Client: How does a nanobody hold a mostly helical site where acidic side chains, a hydrophobic patch and an arginine lie together? My target is an anti-sigma factor from an unclassified Gordonia, possibly just one domain.

Target: MDVPRDVSLEVTAPAEPGRLPLLRSTLSVMLDGAGLGADTVTDLTVMADAIGELVVSCSPRGATVTYAVTTRELSTDVTIVGQLADQLSLPTDGLAWRLVEATTDEASVTTGDDGRVQVACRARHMPPQAAAAPGNP

Starting nanobody: QVQLVESGGGLVQPGGSLRLSCAASGSILIIFYSGWYRQAPGEQRESVASMKSSGATKYADSVKGRFTISRDNAKNTVALQMNSLKPEDTAVYYCHALILSGGIPGEYWGQGTQVTVSS

Structure prediction before any mutation:
């Protein structure tokens, strides 16, 4: 009798436009490998890529961006952490935030006094499929 | 090049029903969000009904229990079933969607379809 386990990944890269494809591909592979349905993988990958692009565009020279993902039985948390340049705030009135609202059930943006920004999202879904488990009752 | 095309509007008597349909043109589309807005002359556009990628729905209080939004992802269509129509439902109805096409997400609006509820 198998009990589903949480699947977690965290990846950090320089906050540069050229690194966004790696971050997107890594997230997509992780979510697919966790057994999430194709629609959920696409939803969360496209949403996170749009937010990551936004965070990178607001980042100062030398900053990093981190994607953190935890997939549970009925939900997945996606957290994107970065650094905002002085006096910037993360816009929530554009397409990226609309994608967050369209693909997730709970979301928040937290900005620290030092410019640290965290976008935390939760999406509910059907239980992940068990990989390569033939005929399991 | 994604286009949203509404259909199903028209003239109906109070208490009647209409079904609006919105078709997204293009191949290999993924719809993250779809919804309906309406605008009566001299008024601001208001949200009527919407559906998230998950299928979760939201309705304006003025239409709850009378209108139902539905989606067919295989046909790239979204529909609004409007029952128990009232004169105050008279407006131009607009389809709205967030769509991934060719790897690029975008926000799209239809041109609108007229709904008139009158004796």
């Amino acid at each position: 009798m198998d009990v589903p386990r949480d699947v977690s990944l965290e990846v950090t890269a320089p906050a540069e436009p050229g690194r966004l494809p790696l971050l997107r591909s890594t997230l997509s592979v992780m979510l697919d490998g966790a057994g999430l349905g194709a629609d959920t993988v696409t939803d969360l990958t496209v949403m996170a890529d749009a937010i990551g692009e936004l965070v990178v565009s607001c980042s100062p020279r030398g900053a990093t961006v981190t994607y953190a993902v935890t997939t549970r039985e009925l939900s997945t948390d996606v957290t994107i952490v970065g650094q905002l340049a002085d006096q910037l705030s993360l816009p929530t009135d554009g397409l990226a935030w609309r994608l967050v609202e369209a693909t997730t059930d709970e979301a928040s943006v937290t900005t620290g006094d030092d410019g640290r920004v965290q976008v935390a999202c939760r999406a509910r879904h059907m239980p992940p499929q068990a990989a390569a488990a033939p005929g399991n009752p | 090049q994604v286009q949203l095309v509404e259909s199903g509007g028209g003239l109906v008597q109070p208490g009647g029903s209409l079904r609006l349909s919105c078709a997204a043109s293009g191949s290999i589309l993924i719809i993250f969000y779809s919804g309906w807005y309406r605008q009566a002359p001299g008024e601001q556009r208001e949200s009527v009904a919407s559906m998230k990628s998950s299928g979760a729905t939201k309705y304006a209080d003025s239409v709850k229990g009378r209108f139902t939004i539905s989606r067919d992802n295989a046909k790239n269509t979204v529909a609004l079933q409007m029952n128990s129509l009232k004169p105050e439902d008279t407006a131009v109805y607009y389809c709205h969607a967030l769509i991934l096409s060719g790897g690029i997400p975008g926000e799209y609006w239809g041109q609108g379809t007229q709904v008139t509820v009158s004796s």

Consultant: It has to cover the nonpolar surface while accommodating the charges. Every structure and outcome here comes from a computational prediction, with no laboratory measurement behind it. Numbering runs sequentially along each chain, without an antibody scheme.

Initially, binder Phe32 in CDR1 and Leu100 and Pro105 in CDR3 share the target's patch of Val46, Leu95 and Leu99. Binder Lys52 and Ser53 in CDR2 supply hydrogen bonds. In CDR3, Leu98 rests against target Arg98, and Glu107 forms a salt bridge with that arginine.

Client: What does S53T do? Ser53 hydrogen-bonds to target Asp43 and, backbone to backbone, to target Ala102.

Consultant: The variant ranks lower. Thr53 keeps the Asp43 bond but loses the backbone one, while binder Lys52 gains contact with Ala102. The added methyl may shift the loop.

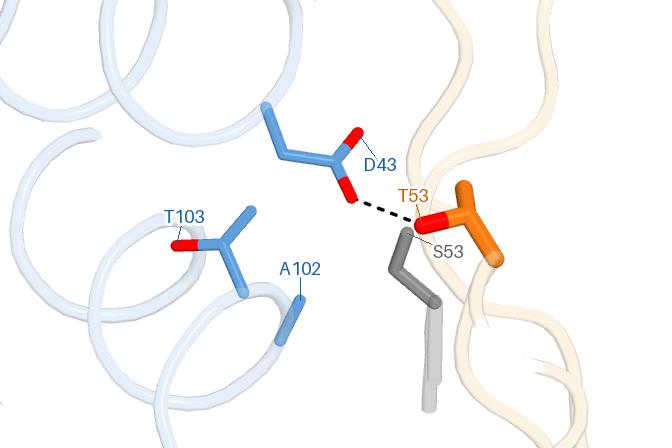
S53T with target Asp43, Ala102 and Thr103, showing the old side chain in gray, the new in orange and target residues in blue. Throughout, dashed lines are the polar contacts of just the one model drawn; only those that persist from model to model count as bonds in the text.

Client: And L100I, where the leucine lies against target Val46?

Consultant: Predicted affinity falls sharply, and no reliable binding arrangement emerges. Branching next to the backbone may fit poorly here.

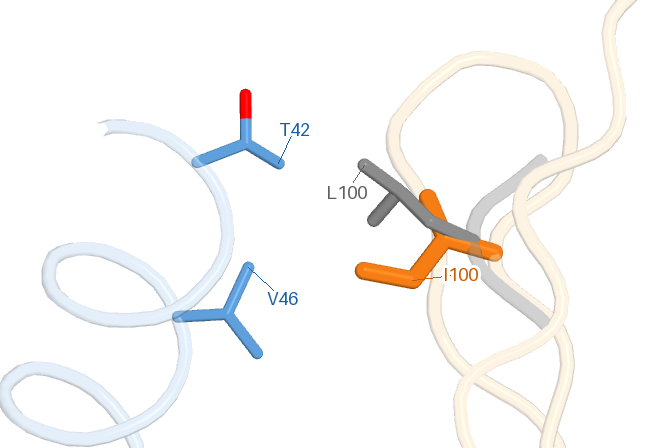
L100I with target Thr42 and Val46.

Client: What about L100M, at that same Val46 contact?

Consultant: This substitution is expected to enhance affinity, and the variant becomes the current lead. Met100 still meets Val46, perhaps fitting better because it is flexible and unbranched. Binder Lys52 gains contact with target Ala102, while Ser53 loses its backbone bond there, so that bond appears dispensable.

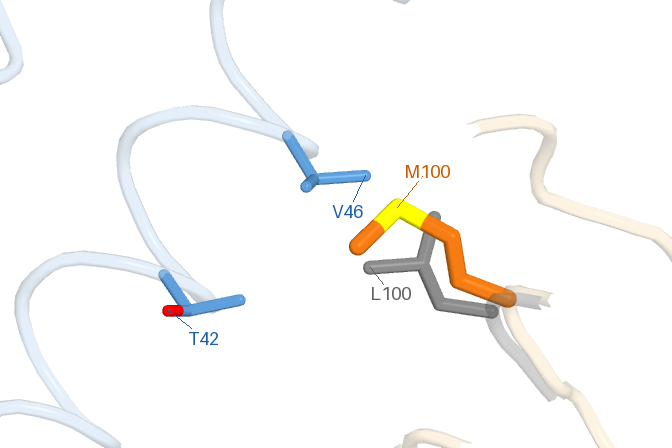
L100M beside target Thr42 and Val46.

Client: With Met100 carried forward, Ser53 still bonds to target Asp43. How does S53E fare?

Consultant: It is computed to be unfavorable. Glu53 brings negative charge near target Asp39 and Asp43, probably causing repulsion. Binder Ile30 also loses a contact it makes with target Thr42 in the current lead.

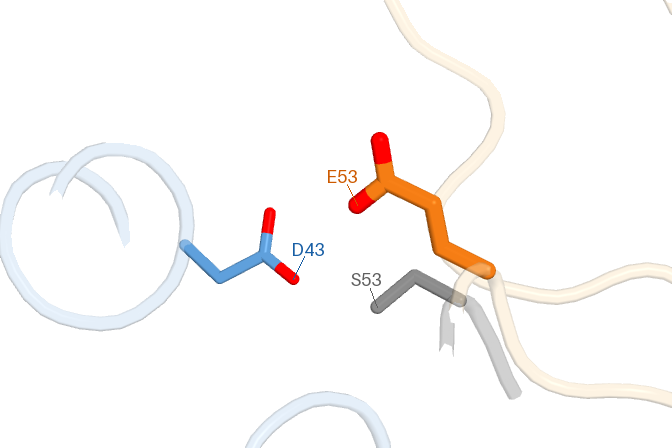
S53E with target Asp43.

Client: And S53N, replacing the same partner of Asp43?

Consultant: Predicted affinity falls. Asn53 both bonds to and rests against Asp43, and binder Phe32 gains contact with target Thr103, so the contacts don't explain the decline.

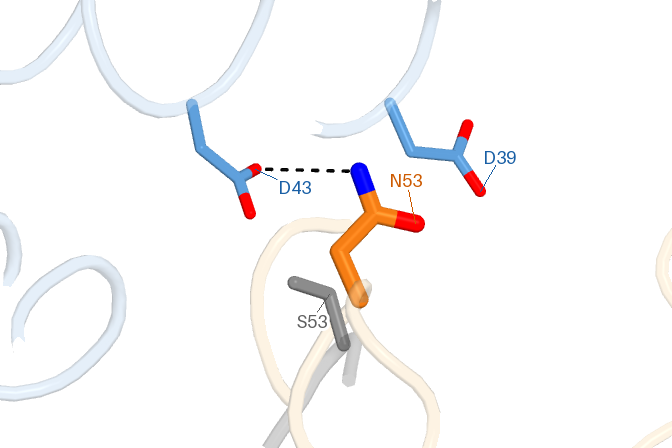
S53N with target Asp39 and Asp43.

Client: What if S53L replaces that hydrogen-bonding serine?

Consultant: That is predicted to be severely damaging, and the nanobody's placement becomes uncertain. Leucine offers the acidic groups no polar side-chain partner and may screen them from water.

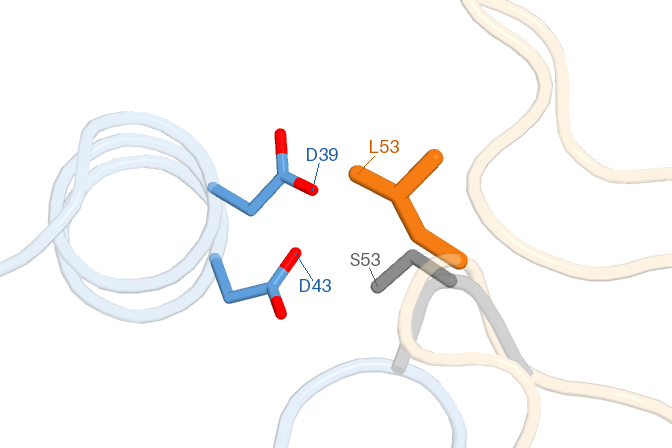
S53L near target Asp39 and Asp43.

Client: Binder Phe32 sits against target Asp43, Val46 and Leu99. What happens with F32W?

Consultant: It ranks far lower, with no dependable model of the complex. The larger ring may not fit between the target's helices.

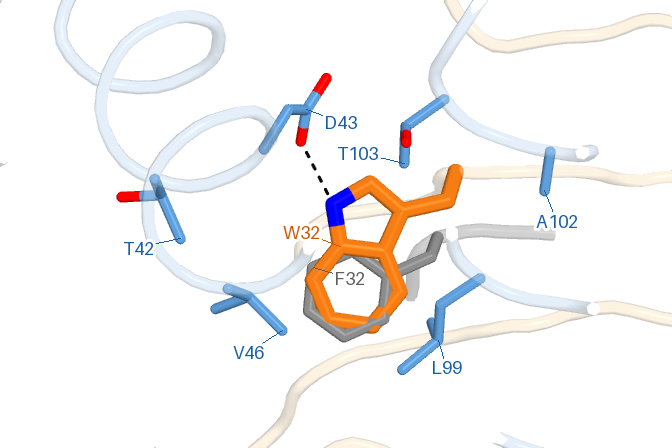
F32W among target residues including Asp43, Val46 and Leu99.

Client: In the current lead, binder Leu98 contacts target Arg98 and Leu99. What about L98P?

Consultant: It is expected to reduce affinity greatly, and its contacts can't be assigned with confidence. Proline has less reach and restricts the backbone, so it may both remove packing and distort the base of CDR3.

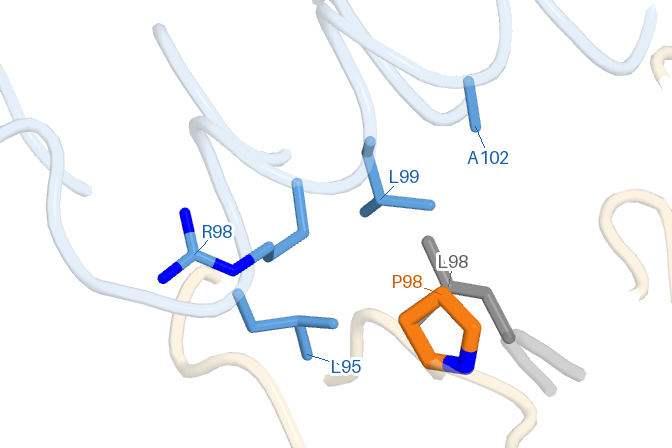
L98P laid onto the earlier design's pose, with target Leu95, Arg98, Leu99 and Ala102.

Client: And F32Y, at the ring touching target Asp43, Val46 and Leu99?

Consultant: Predicted affinity falls steeply, leaving no trustworthy arrangement. Tyrosine adds only a hydroxyl, which, taken with tryptophan, suggests a snug space with little room for extra bulk or polarity.

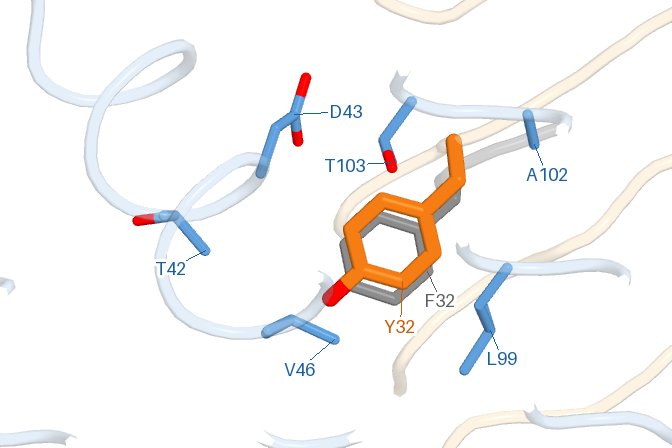
F32Y among target residues including Asp43, Val46 and Leu99.

Client: Gly106 in CDR3 only grazes target Leu95. What does G106W do?

Consultant: The variant ranks lower. Trp106 finds no lasting contact with the target, so it may burden the loop without adding useful packing.

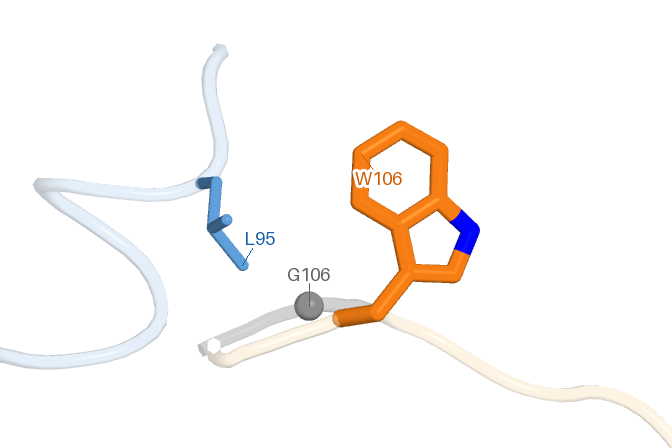
G106W with target Leu95.

Client: In the current lead, binder Glu107 just brushes target Leu95 and Arg98. How about E107V?

Consultant: It is computed to be highly unfavorable, and the binding geometry is unresolved. Such light contacts don't explain so large an effect, though lost attraction to Arg98 could contribute.

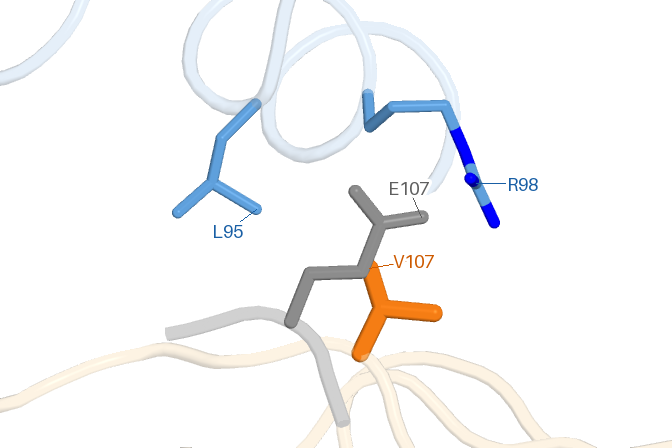
E107V with target Leu95 and Arg98.

Client: And G106T, at the glycine skimming target Leu95?

Consultant: This is expected to reduce affinity. Thr106 makes no consistent target contact, and its branching may constrain the loop.

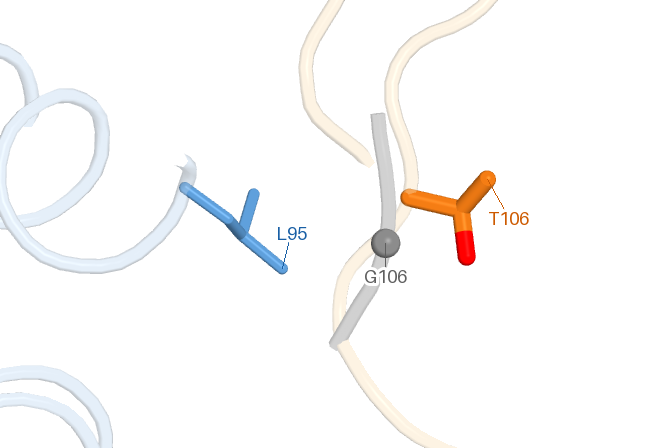
G106T beside target Leu95.

Client: What about E107I, given glutamate's faint contact with target Leu95 and Arg98?

Consultant: It ranks much lower. Ile107 does settle against Leu95, while binder Ile30 loses target Thr42. The new hydrophobic contact apparently cannot replace what glutamate supplies.

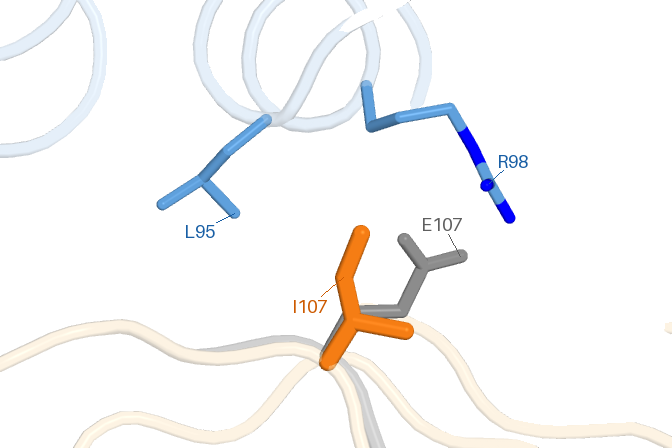
E107I beside target Leu95 and Arg98.

Client: E107R reverses the charge at that same light contact. What follows?

Consultant: Predicted affinity falls a long way, with no convincing placement of the nanobody. Repulsion from target Arg98 is plausible, but neutral replacements also fare badly, pointing to the loss of glutamate itself.

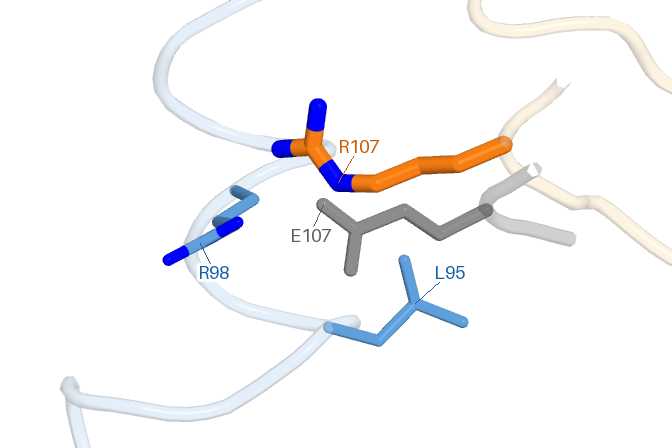
E107R with target Leu95 and Arg98.

Client: How does G106K compare with glycine and its slight touch on target Leu95?

Consultant: It is predicted to be tolerated, ranking about level, and is not carried forward. Lys106 also just grazes Leu95, while binder Lys52 loses contact with target Ala102. Flexible lysine may escape into solvent more easily than tryptophan or threonine.

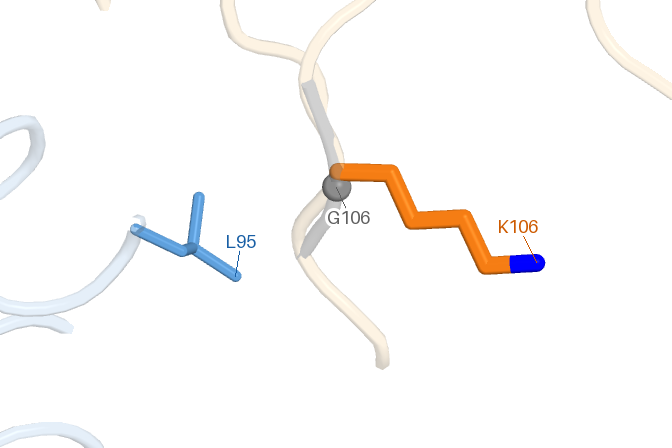
G106K near target Leu95.

Client: And E107F, putting a ring where glutamate skirts target Leu95 and Arg98?

Consultant: That substitution is predicted to be very damaging, and no clear interface emerges. As with the other replacements, losing the negative charge is a possible cause.

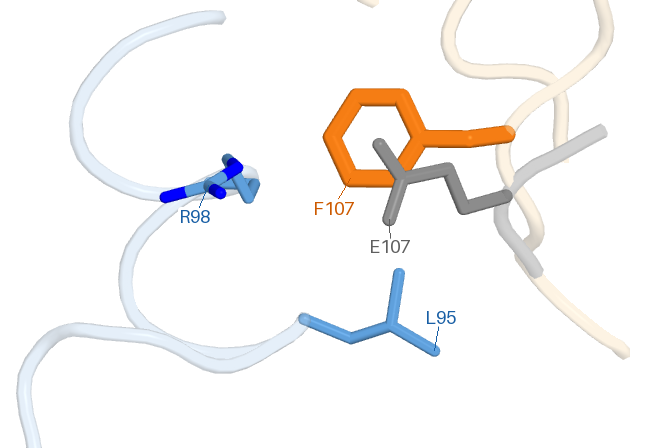
E107F near target Leu95 and Arg98.

Client: What does S53R do in place of serine's hydrogen bond to target Asp43?

Consultant: Predicted affinity rises, making this variant the current lead. Arg53 forms salt bridges with target Asp39 and Asp43, lies against Asp39 and hydrogen-bonds to its backbone. Binder Ile30 loses target Thr42, but a long, positive side chain reaching both acids probably outweighs that.

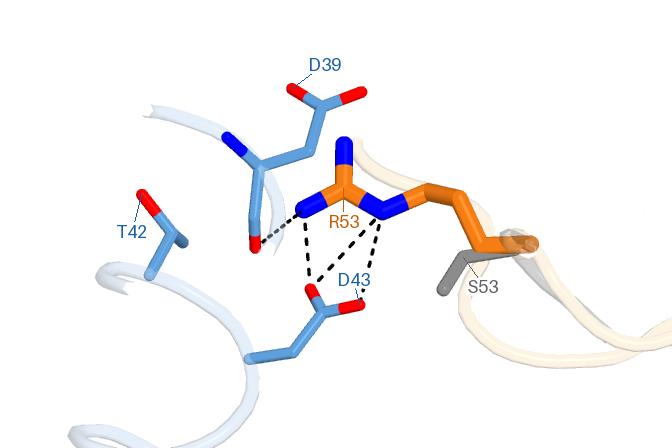
S53R with target Asp39, Thr42 and Asp43.

Client: Which design comes out best overall?

Consultant: The one carrying L100M and S53R, which ranks far higher than the start and has a confidently predicted interface.

Its sequence: QVQLVESGGGLVQPGGSLRLSCAASGSILIIFYSGWYRQAPGEQRESVASMKRSGATKYADSVKGRFTISRDNAKNTVALQMNSLKPEDTAVYYCHALIMSGGIPGEYWGQGTQVTVSS

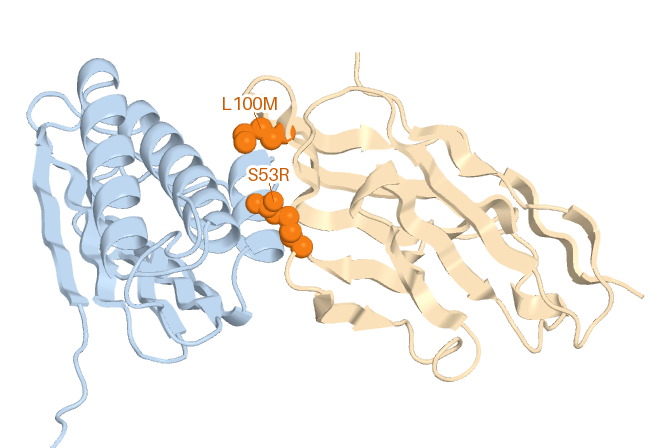
The whole final complex, with the target in pale blue, the binder in pale orange and the substituted Arg53 and Met100 side chains as orange spheres.

Client: So what does this target want from a binder?

Consultant: The predictions favor positive charge in CDR2. Binder Arg53 pairs with target Asp39 and Asp43. Binder Lys52 forms a salt bridge with target Asp105, bonds to the backbone of target Thr104 and touches target Ala102.

Over the hydrophobic patch, they favor closely fitted nonpolar side chains: binder Phe32 on target Val46 and Leu99, flexible Met100 on target Val46, and binder Leu98 against target Arg98 and Leu99. Binder Pro105 covers this patch too, although no substitution tests it or Lys52.

They also favor keeping binder Glu107, despite its sparse contacts. On the binder, they argue against threonine, asparagine, glutamate or leucine at 53, larger aromatics at 32, proline at 98, isoleucine at 100, tryptophan or threonine at 106, and hydrophobic or positive replacements at 107.